# Nanobody mutations against an ABM domain-containing protein from Ceratobasidiaceae

Target: MSNRYIVYITLTPKSSELLEDVRQVMLNTREMFLGLQGSISHDVGVTDGKVHVIETYESAADAERFEKIPEHDEMIQKLLPIVTPDIAVVKLSTVGASR

Starting nanobody, numbered sequentially along the chain: QVQLVESGGGLVQPGGSLRLSCVASGFGDDWLMMNWFRQAPGKEREFVAGVYGRGGIGYYADSVKGRFTVSRDDAKNTVYLQMNSLKPEDTGVYYCKRNDENGGGSLWGQGTQVTVSS

All structures and binding effects described here were computed, not measured.

## CDR3 and the helix-facing loops

The first candidate, K97N, replaced a CDR3 lysine that grazed the target's Asp86. Following this mutation, predicted binding was reduced, and the starting design remained the template. No reliable complex emerged, but losing a positive charge near the aspartate may have mattered.

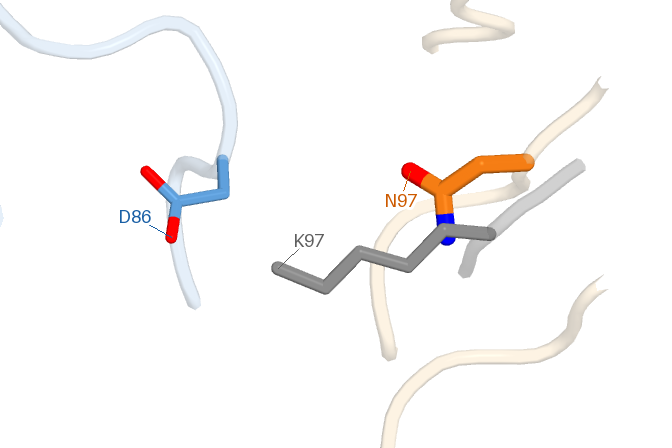
K97N beside the target's Asp86, with the old side chain gray, the new one orange and target residues blue. Throughout, dashed lines are the polar contacts of just the one model drawn; the text counts only contacts that most of the models share.

Y52K and I57Y changed CDR2, where Tyr52 lay against the target's helical His72 and Ile76, and Ile57 against its Asp73. As a variant of the template, this candidate was a weaker predicted binder. Its placement was uncertain, and neither mutation could be blamed individually.

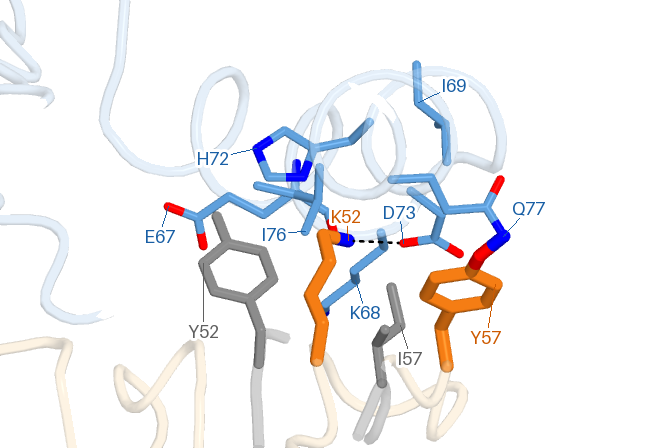
Y52K and I57Y with target residues including His72, Asp73 and Ile76.

E101R and N102D altered CDR3 residues that brushed a target strand, Glu101 at Val89 and Lys91, and Asn102 at Val90 and Lys91. Adding the pair was expected to make binding weaker. The geometry was unresolved, though Arg101 might have been repelled by Lys91.

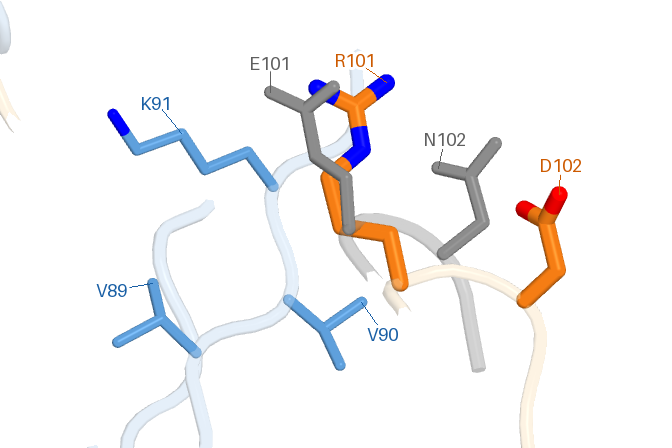
E101R and N102D laid onto the template's pose, near the target's Val89, Val90 and Lys91.

L32N and G103Y replaced a CDR1 leucine resting on the target's Glu67 and a CDR3 glycine with no consistent partner. Introducing them gave little shift in predicted binding, and the template was kept. Without a dependable structure, this was weak evidence that either position was tolerant.

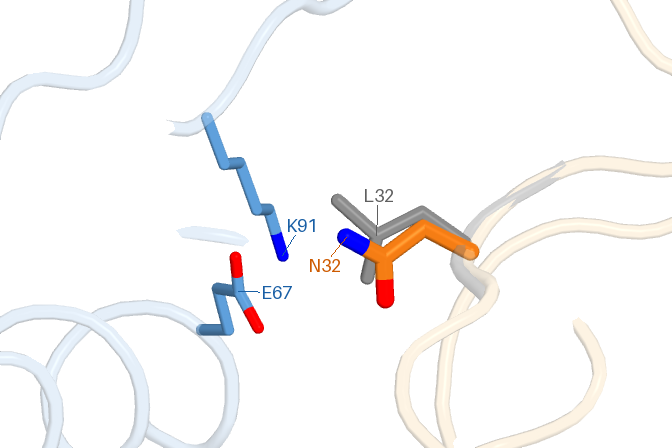
L32N laid onto the template's pose, near the target's Glu67 and Lys91.

## CDR2 along the helix

Y52L removed only the ring that met the target's His72 and Ile76. It rendered the nanobody less potent at binding in the prediction. No convincing arrangement was found, but the result suggested that a hydrophobic side chain was not enough without tyrosine's ring or hydroxyl.

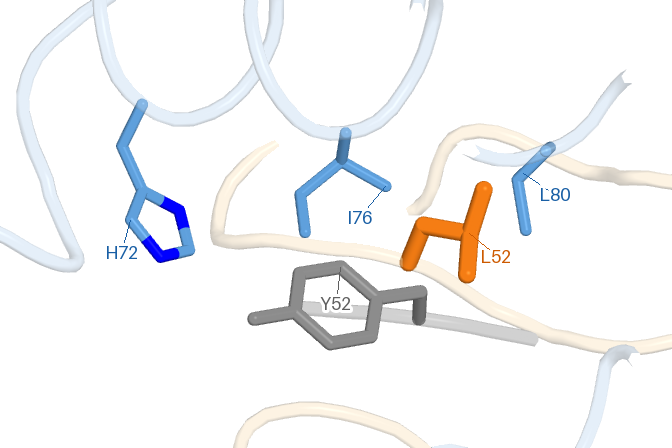
Y52L with the target's His72, Ile76 and Leu80.

R54H and Y59M changed the CDR2 residues touching the target's Lys68 and Leu80, respectively. With both engineered in, the target was predicted to find the nanobody a tighter partner, and this became the template. His54 stayed against Lys68, Met59 reached Pro85 as well as Leu80, and the binder's Tyr52 moved from His72 and Ile76 to Leu80. Less positive charge beside Lys68 or a flexible nonpolar chain at 59 could have helped.

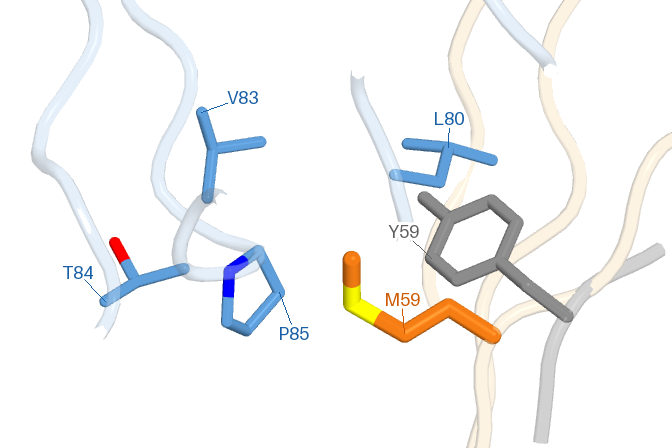
Y59M with the target's Leu80, Val83, Thr84 and Pro85.

## Contacts around the loop and strand

Y52V and N99T shortened the tyrosine on the target's Leu80 and replaced a CDR3 asparagine hydrogen-bonded to the backbone of its Ile87. Following these mutations, predicted binding was sharply reduced. The complex was poorly defined, but both short, branched replacements may have lacked reach.

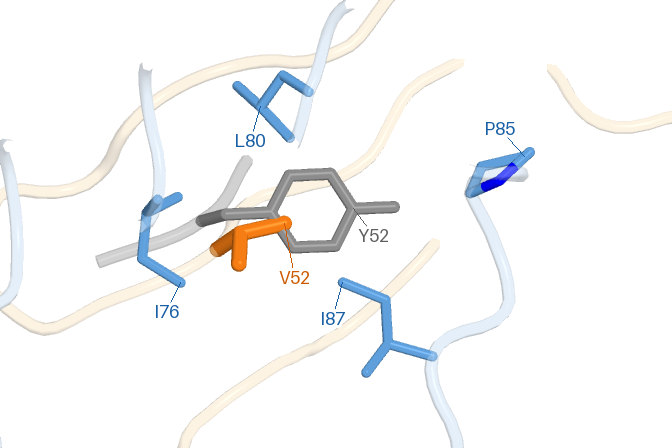
Y52V with the target's Ile76, Leu80, Pro85 and Ile87.

M33T replaced a CDR1 methionine on the target's Ile87, while H54R restored arginine beside its Lys68. As a variant of the template, this was a much weaker predicted binder, with no trustworthy placement. Lost nonpolar contact and renewed charge repulsion were both plausible causes.

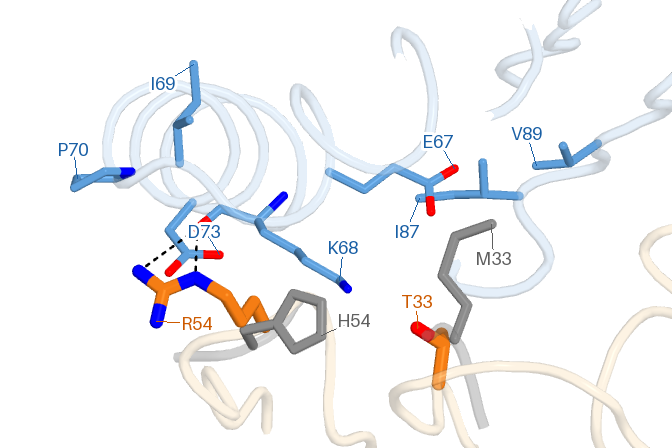
M33T and H54R with target residues including Lys68, Ile87 and Val89.

N99Q lengthened the amide side chain that bonded to the target's Ile87 backbone. Adding it was expected to make binding tighter, and it joined the template. Gln99 lay against Ala88 and hydrogen-bonded to the Val89 backbone, so the extra carbon apparently let it reach the strand. The binder's Tyr52 also gained a hydrogen bond to the target's Pro85 backbone, and His54 met the target's Glu67.

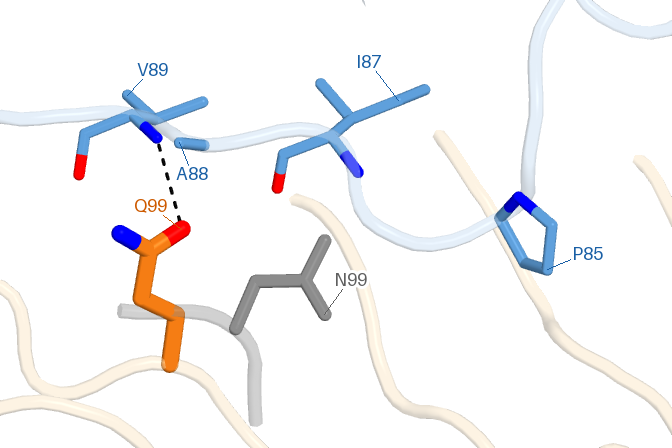
N99Q with the target's Pro85, Ile87, Ala88 and Val89.

## The surface around the target's Leu80

M59Y returned tyrosine to the position touching the target's Leu80 and Pro85. Introducing it brought a large decline in predicted binding. Tyr59 kept both partners, but the nanobody shifted. Its Tyr52 traded Leu80 for Ile76 and lost the Pro85 hydrogen bond, and its Met33 left Val89. The ring seemingly fitted this version of CDR2 only at its neighbors' expense, despite a new salt bridge from Lys97 to the target's Asp86.

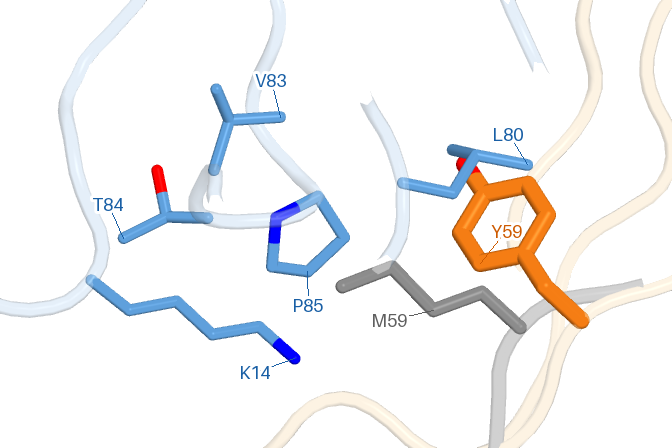
M59Y with the target's Lys14, Leu80 and Pro85.

I57V trimmed a residue spanning the target's Asp73, Ile76, Gln77 and Leu80. This rendered the nanobody a less potent binder in the model. Val57 kept the other contacts but lost Asp73, suggesting that isoleucine's extra carbon helped cover the helix.

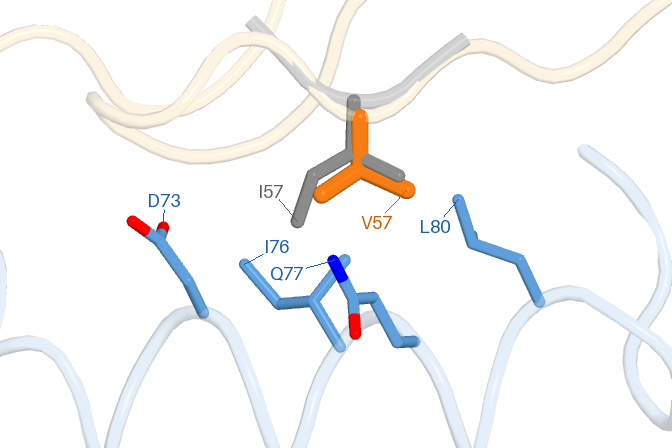
I57V with the target's Asp73, Ile76, Gln77 and Leu80.

M33F and M59Y put rings in place of methionines, the first on the target's Ile87 and Val89, the second on its Leu80 and Pro85. With both engineered in, the target was predicted to find a far looser partner. The nanobody shifted, Phe33 held only Ile87, and Tyr52 left Leu80, Pro85 and Ile87 for His72 and Ile76. Since M59Y alone had fared badly, the cost of Phe33 was unclear.

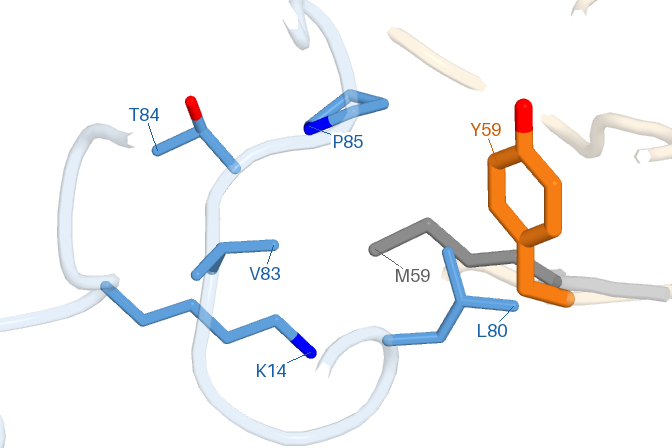
M59Y, from the candidate also carrying M33F, with the target's Lys14, Leu80 and Pro85.

Y52P and I57V removed the tyrosine touching the target's Leu80, Ile87 and Pro85 backbone, and shortened the isoleucine along its helix. Following the pair, predicted binding was greatly reduced. No clear structure resulted, but proline could supply neither an aromatic surface nor a hydroxyl, and Val57 had already been unfavorable alone.

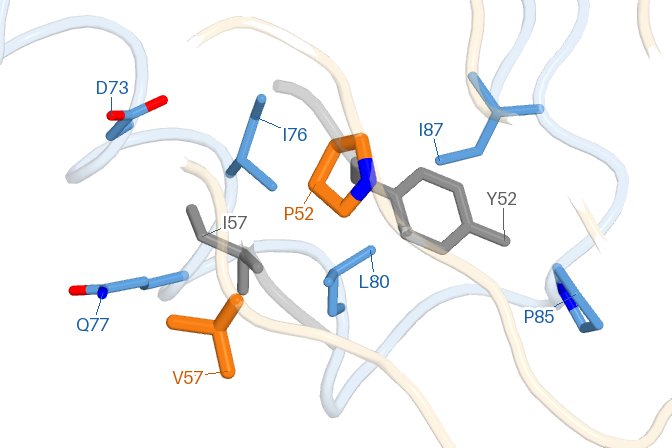
Y52P and I57V laid onto the template's pose, with target residues including Asp73, Leu80 and Pro85.

M59V shortened the side chain bridging the target's Leu80 and Pro85. As a variant of the template, it was a much weaker predicted binder. Val59 reached only Leu80, while the binder's Tyr52 lost Ile87 and its His54 lost Glu67. Valine was probably too short, and a new Lys97 salt bridge to the target's Asp86 did not compensate.

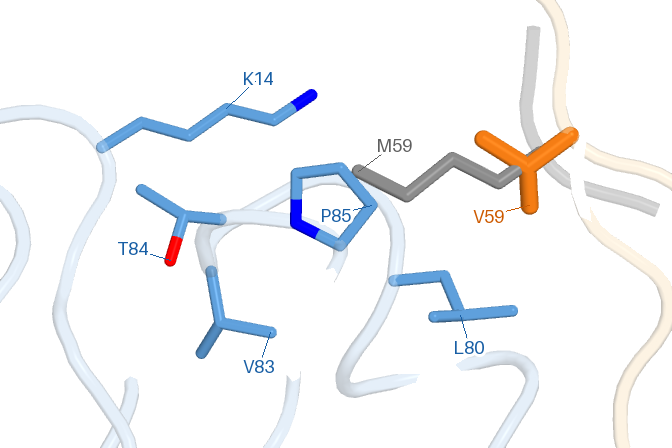
M59V with the target's Leu80, Val83, Thr84 and Pro85.

## CDR1, CDR2 and their backbones

Y52V and G55S replaced the tyrosine at the target's Leu80, Pro85 and Ile87 and a glycine whose backbone hydrogen-bonded to its Asp73. Adding them was expected to make binding far weaker. The position on the target was uncertain. Serine might have strained the CDR2 turn, but losing tyrosine could have been enough.

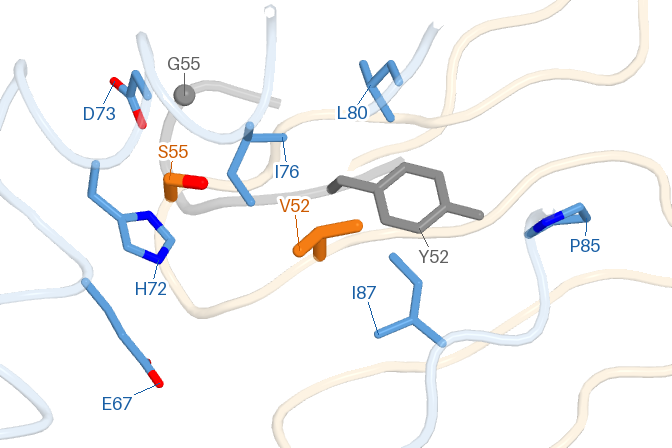
Y52V and G55S with target residues including Asp73, Leu80, Pro85 and Ile87.

L32I and Y52L changed the leucine against the target's Glu67 and His72, along with the same tyrosine. Introducing them produced a steep decline in predicted binding and no credible complex. Leu52 had been unfavorable before, so this said little about Ile32.

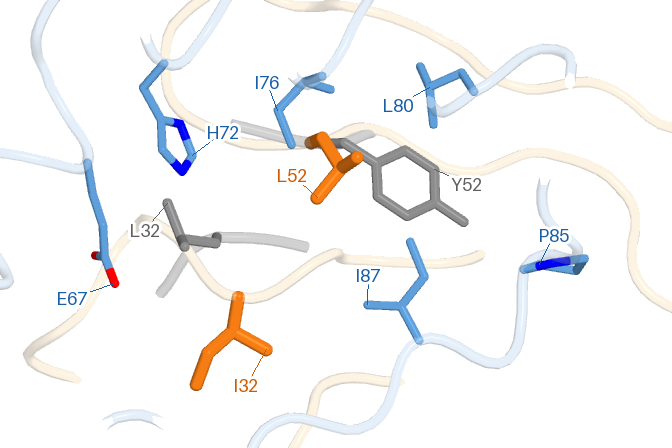
L32I and Y52L with target residues including Glu67, His72, Leu80 and Pro85.

G58P and M59Y changed a glycine skimming the target's Leu80 and the methionine on its Leu80 and Pro85. They rendered the nanobody more potent in predicted binding and were carried forward. Tyr59 touched Leu80 and hydrogen-bonded to the target's Lys14. The binder's Tyr52 kept its Pro85 hydrogen bond, gaining Ile76 and losing Ile87. Ile57 left Leu80, and Lys97 formed a salt bridge with the target's Asp86. M59Y alone had failed on this same template, so proline made the difference. Having no consistent target contact, it probably shaped the backbone to accommodate the ring.

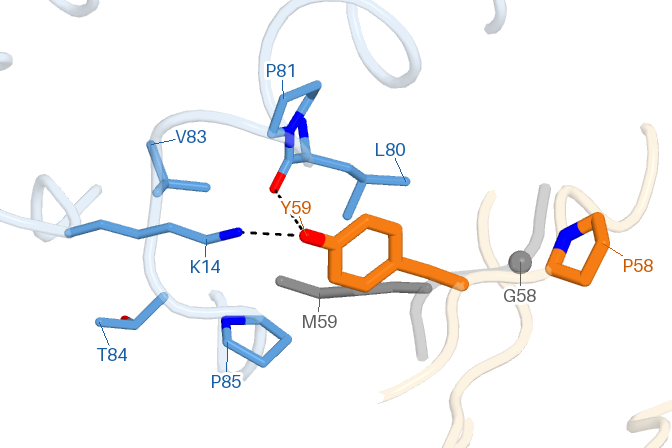
G58P and M59Y with target residues including Lys14, Leu80 and Pro85.

## CDR3 along the strand

E101Y replaced the glutamate lightly touching the target's Val89, Val90 and Lys91. With it engineered in, the target was predicted to find the nanobody a tighter partner, and the mutation was kept. Tyr101 lay against Val89 and Lys91, and its backbone hydrogen-bonded to that of Lys91. The ring likely suited the valine and the lysine's hydrocarbon stem. The binder's framework Phe37 also met the target's Asp86, and Tyr59 regained Pro85.

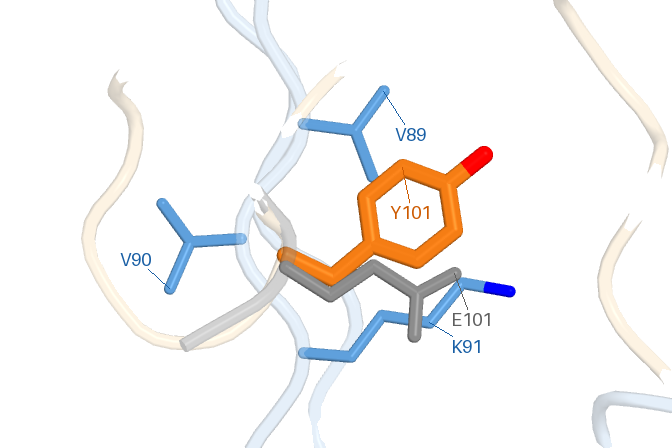
E101Y with the target's Val89, Val90 and Lys91.

## What the target wants from a binder

The best design carried R54H, G58P, N99Q and E101Y, with position 59 back at tyrosine. It was predicted to bind far better than the starting nanobody, with moderate confidence in the modelled interface.

Final nanobody: QVQLVESGGGLVQPGGSLRLSCVASGFGDDWLMMNWFRQAPGKEREFVAGVYGHGGIPYYADSVKGRFTVSRDDAKNTVYLQMNSLKPEDTGVYYCKRQDYNGGGSLWGQGTQVTVSS

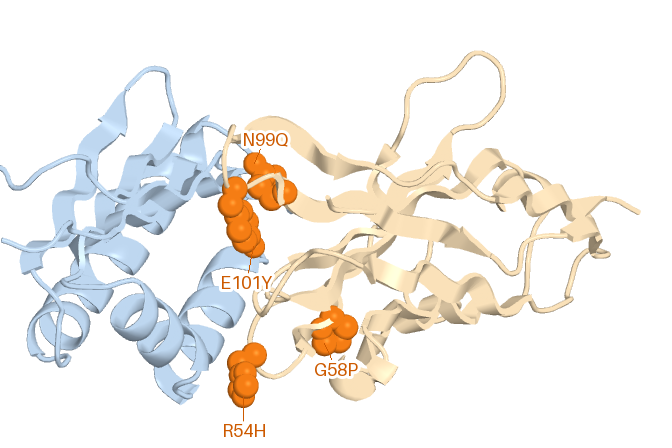
The final complex, with the target pale blue, the binder pale orange and side chains that differ from the start as orange spheres.

The predictions favored broad, largely nonpolar contact with the target's helix and the loop beyond it. On the binder, this meant Tyr52 covering the target's Ile76 and Leu80 and bonding to its Pro85 backbone, with isoleucine at 57 along the helix. Position 59 needed a side chain long enough to reach from Leu80 to Pro85, either methionine or tyrosine supported by Pro58. The binder's His54 sat at Lys68, Gly55 bonded to Asp73, and Met33 covered Ile87 and Val89, although none was tested alone.

In CDR3, the predictions favored lysine at 97 near the target's Asp86, glutamine at 99 to reach its Ala88 and Val89, and tyrosine at 101 against its Val89 and Lys91. They argued against replacing Tyr52, putting valine at 57 or 59, changing Lys97 to asparagine, or using Tyr59 without Pro58 alongside His54 and Gln99.